The target is a chemoreceptor zinc-binding domain-containing protein from Gammaproteobacteria.

Target sequence: MSSIANTIYQAIVNHTHWKKHLHDIIKQGGNPDDFAIEQDQFDNWLKTNAKELSQYEHYSKVVELNRKLHYEAQKIIHLALSGKPTEAKALIEYGSDFEHLSQNLVQNIIAWHDIVIGKKQQQG

Starting nanobody, numbered sequentially along the chain: EVQLVESGGGLVQAGGSLRLFCAASGFTVSDYGMAWLRQAPGKRREWVALIPRDGEAFYAKSVKDRFTISRDNAKNTVSLQMNSLKPEDTAIYFCAKLTVGFSSFKLSWGQGTQVTVSS

Co-folded model of the target and the binder:
Amino acid sequence: MSSIANTIYQAIVNHTHWKKHLHDIIKQGGNPDDFAIEQDQFDNWLKTNAKELSQYEHYSKVVELNRKLHYEAQKIIHLALSGKPTEAKALIEYGSDFEHLSQNLVQNIIAWHDIVIGKKQQQG
Amino acid sequence: EVQLVESGGGLVQAGGSLRLFCAASGFTVSDYGMAWLRQAPGKRREWVALIPRDGEAFYAKSVKDRFTISRDNAKNTVSLQMNSLKPEDTAIYFCAKLTVGFSSFKLSWGQGTQVTVSS
């Protein structure tokens, strides 16, 4: 039970670091080895724990937003790696679909965390 | 289980052509960004070609107009047509799958296939 809260917290921290890495790739390009062959623990956790996590109203929203964010991030990274950094930057800057998705997803993850730790109660 | 198996490498004279193949299992190639990477002796692994899930393929400047990445959805394969080969194209070539997550980029590649271009 407390592992849900810890997993959510770590996902937020890791997402911030990941966005910085994506910006660096846009500026400097990326070597394939810099795309660390890491397991995406949050994505795997959402999938493997769906039965337990679906009891929270935030679960389905987080899953949907996460899928949309993956699609936008894939477009950005392909442009950056193909020598089109200006186009990639336009897709990630303030006001972009990517930034709206990232902000919305993080807000839902924070709200989910608050419910899990008992900071807020949903109105019954 | 995800597996990527490259084939089609070999020895070829400068100016020649080769076609590499990548057999994928455990996933559908049309659902992902796919790439070819290469690593020459003593050098870093580098991007050669990328084919996004949607949109046009992209190529490294050094191979543009000589190499063509494509996929065959019926066979679940990716290929790389390499024309006008040069000695500097000598490398191990890897087929790669790009998966993007919430907090990570995951790049998976196979064991690779050796391409050697003699001068």
């Amino acid at each position: 039970m407390s592992s849900i809260a810890n997993t959510i917290y770590q996902a937020i921290v890791n997402h911030t670091h990941w966005k910085k890495h994506l910006h660096d790739i846009i500026k400097q390009g990326g070597n394939p080895d810099d795309f660390a062959i890491e397991q995406d623990q949050f994505d795997n956790w959402l999938k493997t724990n769906a039965k337990e996590l679906s009891q929270y109203e935030h679960y389905s929203k987080v899953v949907e937003l996460n899928r949309k964010l993956h699609y936008e991030a894939q477009k950005i990274i392909h442009l950056a790696l193909s020598g089109k950094p200006t186009e990639a930057k336009a897709l990630i800057e303030y006001g972009s679909d990517f930034e709206h998705l990232s902000q919305n997803l993080v807000q839902n993850i924070i709200a989910w965390h608050d419910i899990v730790i008992g900071k807020k109660q949903q109105q019954g | 289980e995800v597996q990527l198996v490259e084939s089609g490498g070999g020895l070829v004279q400068a100016g020649g052509s080769l076609r590499l193949f990548c057999a994928a299992s455990g996933f559908t190639v049309s659902d992902y960004g796919m790439a070819w990477l290469r690593q020459a002796p003593g050098k870093r692994r580098e991007w050669v070609a990328l084919i996004p899930r949607d949109g046009e393929a992209f190529y490294a400047k050094s191979v543009k107009d000589r190499f063509t990445i494509s996929r065959d959805n019926a066979k679940n394969t990716v290929s790389l047509q390499m024309n006008s080969l040069k000695p500097e194209d000598t490398a191990i070539y890897f087929c790669a799958k790009l998966t993007v997550g919430f907090s990570s980029f995951k790049l998976s590649w196979g064991q690779g296939t050796q391409v050697t271009v003699s001068s």

All structures and binding outcomes here come from a model, and none has been measured.

What does F105I, in the binder's CDR3, do to the starting design?

Predicted binding is about unchanged, so the starting design remains the template, the best so far and the base for further edits. F105 rests against the target's W18, L22, I25, F35 and I77. Isoleucine keeps all but I25, while binder D54 loses its hydrogen bond to target Y71. This hydrophobic patch apparently accepts a nonaromatic side chain.

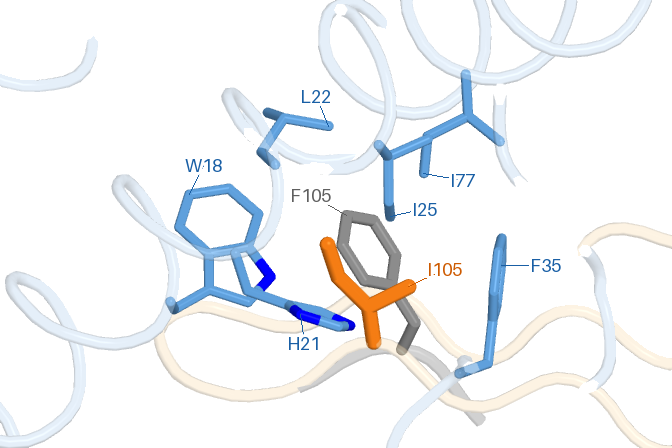
F105I beside target W18, L22, I25, F35 and I77, with the old side chain gray, the new one orange and target residues blue. These views use one predicted model apiece and draw its polar contacts as dashes; the text goes by what most predictions agree on, which may be fewer bonds.

How does the design fare with P52L in CDR2?

It shows a predicted loss. In the template, P52 lies against target H78, but the leucine variant cannot be placed reliably. The longer side chain may need more room than this spot offers.

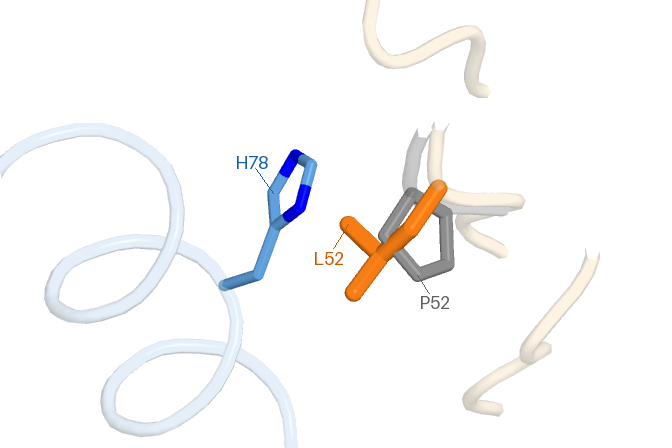
P52L laid onto the template's pose, next to target H78.

What follows from G101Q in CDR3?

A predicted loss follows. G101 only grazes the target's W18, D40, D43 and H70, and the model finds no dependable arrangement with glutamine. The loop may rely on glycine's small size or backbone freedom.

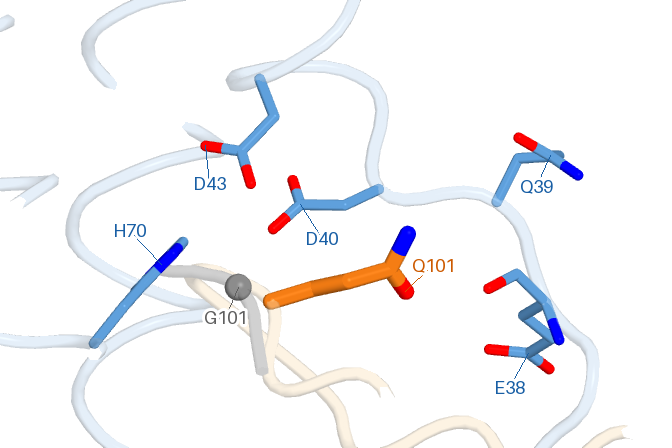
G101Q with target E38, Q39, D40, D43 and H70.

Where does the CDR3 edit L98T leave the design?

It falls behind the template, a predicted loss. L98 touches the target's hydrophobic F35 and I77. Threonine is shorter and partly polar, so it probably covers them less well, although its own contacts are uncertain.

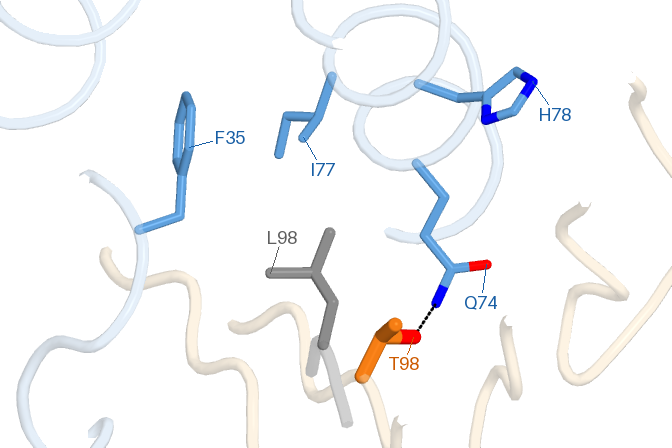
L98T near target F35, Q74, I77 and H78.

What is the effect of S103L, also in CDR3?

The effect is a predicted loss. S103 sits against target N14, and the leucine design has no trustworthy bound structure. A small polar side chain may suit this polar neighbor better than a bulky hydrocarbon does.

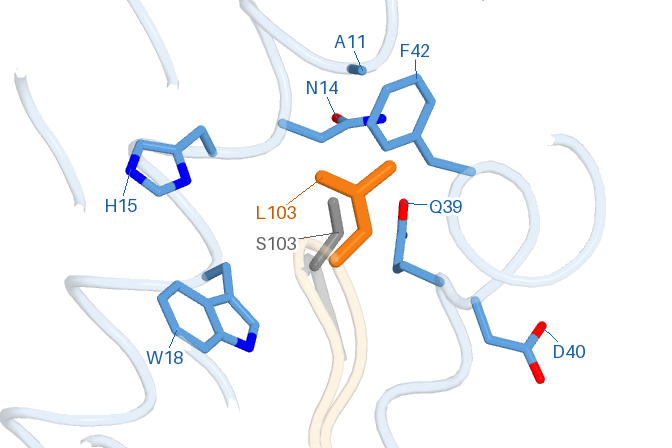
S103L among target N14, H15, W18 and D40.

How does V100Q in CDR3 compare with the template?

It registers a predicted loss. V100 leans on target Q74 while its backbone hydrogen-bonds to target H70. How the glutamine variant docks is unclear, but compact, branched valine may help hold that backbone in place.

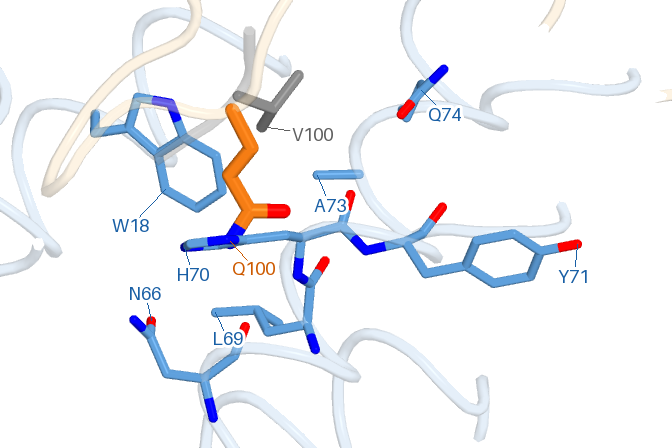
V100Q overlaid on the template's pose, with target H70, A73 and Q74.

What happens when CDR3 carries F102L?

The predicted loss is large. F102 nestles among the target's A11, H15, F42, L69, L105 and I109, and its backbone hydrogen-bonds to target H15, D40, D43 and H70. Leucine yields no convincing placement. It plausibly underfills the pocket, which could also unsettle those bonds.

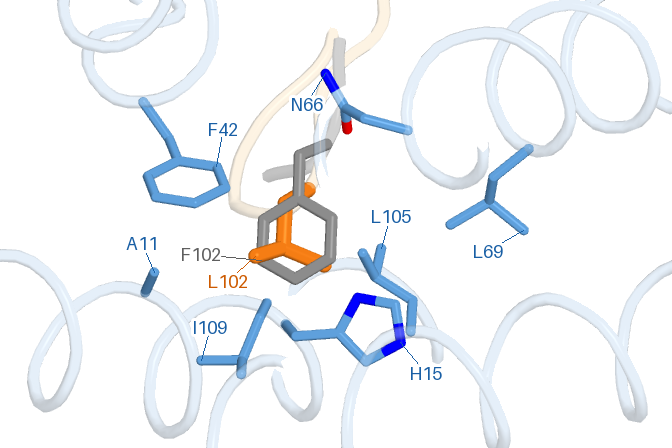
F102L with target A11, H15, F42, L69, L105 and I109.

And what does F102W do at the same position?

This too is a predicted loss, though a smaller one. Tryptophan remains aromatic, but its fit is unresolved. Its larger ring system may crowd the pocket around target F42 and L105, suggesting that shape matters along with hydrophobicity.

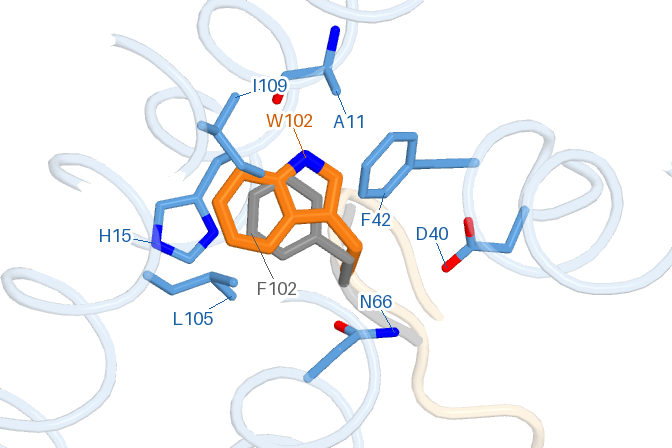
F102W with target A11, H15, F42, L105 and I109.

What comes of V100H in CDR3?

The design suffers a large predicted loss. Valine's contacts with target H70 and Q74 give way to an uncertain binding geometry. Histidine and glutamine are both bigger and more polar than valine, so either property could be the trouble beside this target helix.

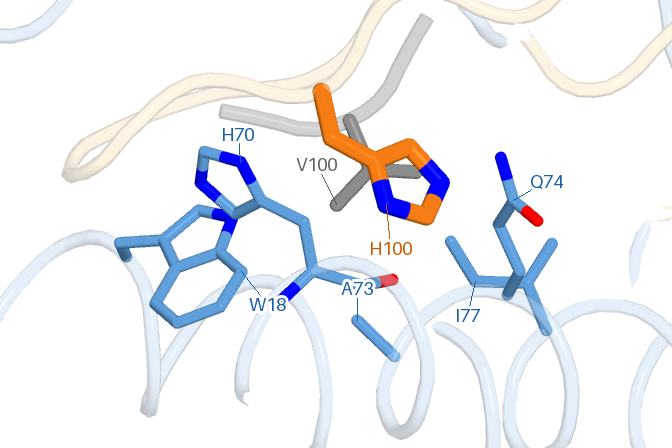
V100H near target W18, H70, A73, Q74 and I77.

How does the interface respond to F105R in CDR3?

The model gives a large predicted loss, and the starting design is still the template. Arginine cannot be positioned with confidence. Its charge is probably ill suited to the nonpolar surface that F105 covers, formed by target W18, L22, I25, F35 and I77.

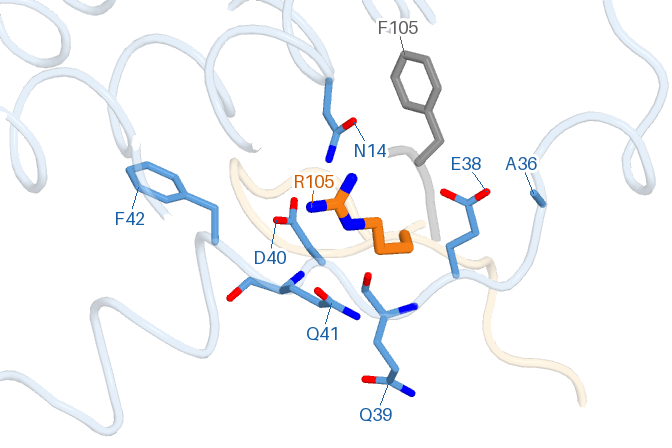
F105R superimposed on the template's pose, with target A36, E38, Q39 and D40.

What about F105V at that same site?

It brings a predicted gain, and this design becomes the template. Valine keeps target W18 and F35, gives up L22, I25 and I77, and forms backbone-to-backbone hydrogen bonds with target A36 and I37. Binder S104 gains a hydrogen bond to the backbone of target Q39, and binder K106 a salt bridge to target E38.

Meanwhile, the binder's L50, P52 and R53 lose their respective contacts with target L81, H78 and Y71. The smaller side chain may let CDR3 settle against the target's A36 to Q39 loop, outweighing what CDR2 gives up.

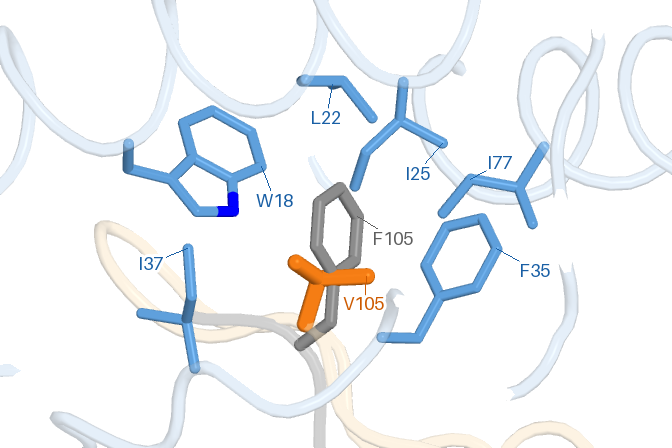
F105V beside target W18, L22, I25, F35, I37 and I77.

With V105 in place, what does the CDR3 edit F102M do?

It produces a large predicted loss. In this template, F102 still occupies the pocket of target A11, H15, F42, L105 and I109, whereas the methionine design finds no reliable fit. Taken with leucine and tryptophan, flexible methionine suggests that the pocket prefers a flat ring of phenylalanine's size.

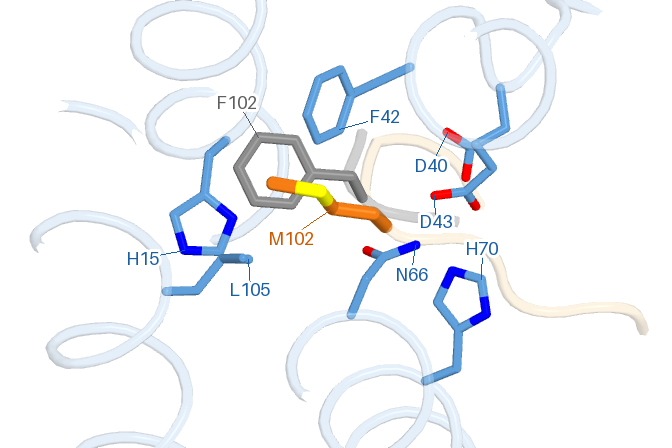
F102M with target H15, F42, N66, H70 and L105.

How does P52A/K106R, which changes CDR2 and CDR3 together, turn out?

The pair earns a predicted gain, and both edits join the template. P52, which in the V105 design touches target Y71, becomes an alanine against target H78. K106 had a salt bridge with target E38; arginine instead lies along target A36, I37, E38 and Q39.

Elsewhere, binder R44 gains a salt bridge to target D34, the binder's R45 backbone bonds to target N31, and binder L50 regains target L81. Binder S103 and S104 lose hydrogen bonds to the target backbone at H15, Q39 and D40. Neither edit is tried alone, so the credit cannot be divided.

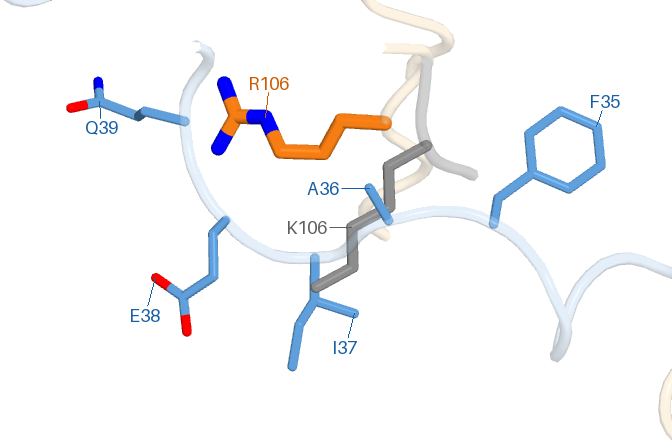
K106R alongside target F35, A36, I37, E38 and Q39.

What does F58G in CDR2 mean for the design?

It means a predicted gain, and the edit is carried forward. F58 presses on target S82, whereas glycine only brushes target H78 and S82. The backbone of binder E56 picks up a hydrogen bond to target H78. Removing the ring may let CDR2 approach this helix more comfortably.

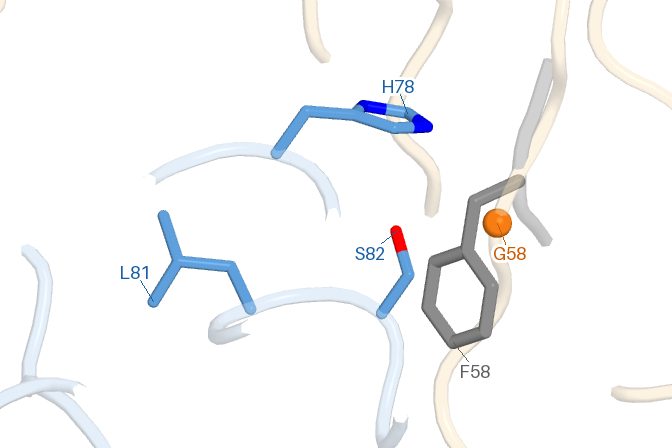
F58G near target H78, L81 and S82.

How does L50W, also in CDR2, play out?

The result is a predicted loss, so the template keeps leucine. L50 touches target L81. Tryptophan retains that contact and adds packing and hydrogen bonds with target H78 and S82, while binder E56 also comes to rest on H78. However, the binder's framework residues R44 and R45 lose their hold on target N31. The bulky ring may shift the nanobody, making local contacts at the expense of distant ones.

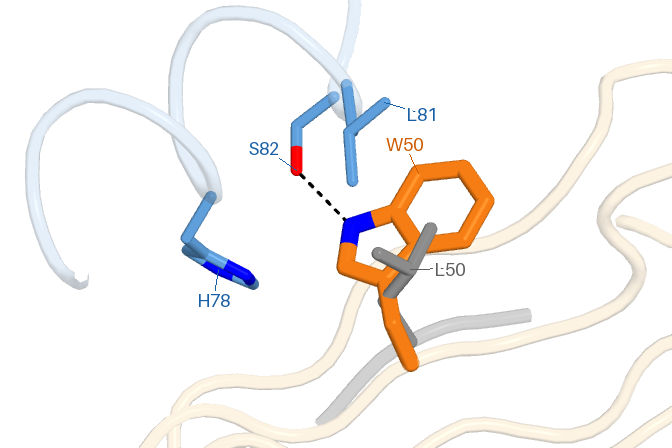
L50W with target H78, L81 and S82.

What does V105F, restoring the original CDR3 residue, do in this template?

It delivers a predicted gain and is kept. V105 touches target W18, F35 and I77. Phenylalanine also reaches target H21, L22 and I25 while preserving the backbone bond to target A36, and the binder's G101 backbone gains a hydrogen bond to target W18. Since the opposite edit was favored earlier, the preference seems to depend on context: the intervening edits may allow full ring packing and backbone pairing to coexist.

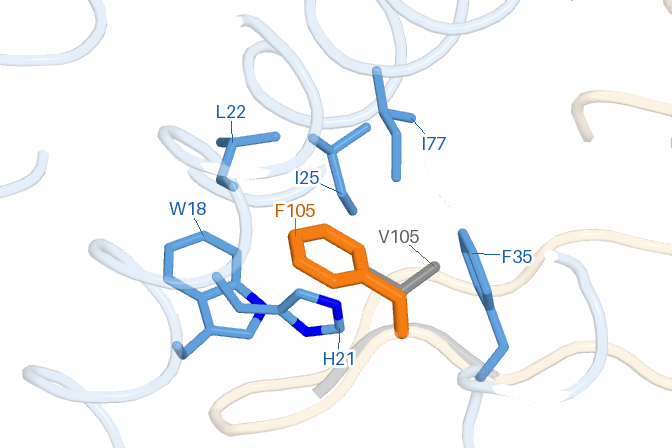
V105F among target W18, H21, L22, I25, F35 and I77.

This design is the best overall, with a confidently modelled interface and a large predicted gain over the start. Its net edits are P52A/F58G/K106R.

Final sequence: EVQLVESGGGLVQAGGSLRLFCAASGFTVSDYGMAWLRQAPGKRREWVALIARDGEAGYAKSVKDRFTISRDNAKNTVSLQMNSLKPEDTAIYFCAKLTVGFSSFRLSWGQGTQVTVSS

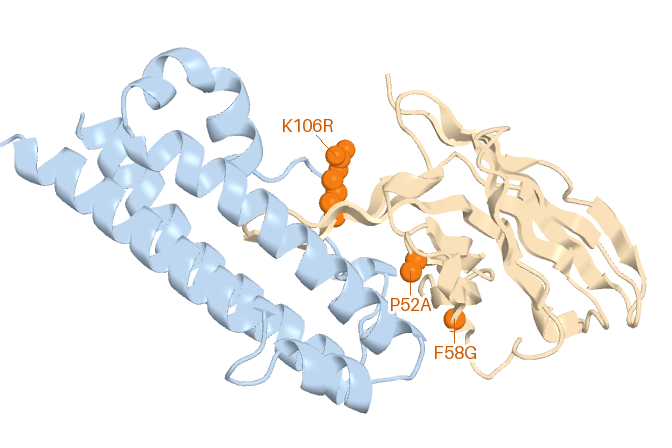
The whole final complex, with the target pale blue, the binder pale orange and side chains that differ from the start as orange spheres.

The predictions favor a binder anchored through CDR3. Its F102 fills the pocket around target H15, F42, L105 and I109, where leucine, methionine and tryptophan all fall short. Binder position 105 needs a hydrophobic side chain against target W18 and F35, with phenylalanine preferred in the final setting. Around these anchors, the model favors the binder's nonpolar L98, compact V100 and G101, and small polar S103, which together with S104 hydrogen-bonds to target D40. Binder R106 lies along the target's A36 to Q39 loop, and the backbones of its neighbors pair with A36.

In CDR2, the favored design has modest side chains, L50, A52 and G58, facing the target helix that bears H78, L81 and S82. In the framework, positively charged R44 and R45 meet target D34 and D33, and aromatic W47 covers target P32, F35 and L81, though no edit tests these roles directly. The predictions argue against replacing binder F102, placing arginine at 105, shortening 98 to a polar residue, or adding bulk at 50, 52, 100, 101 or 103.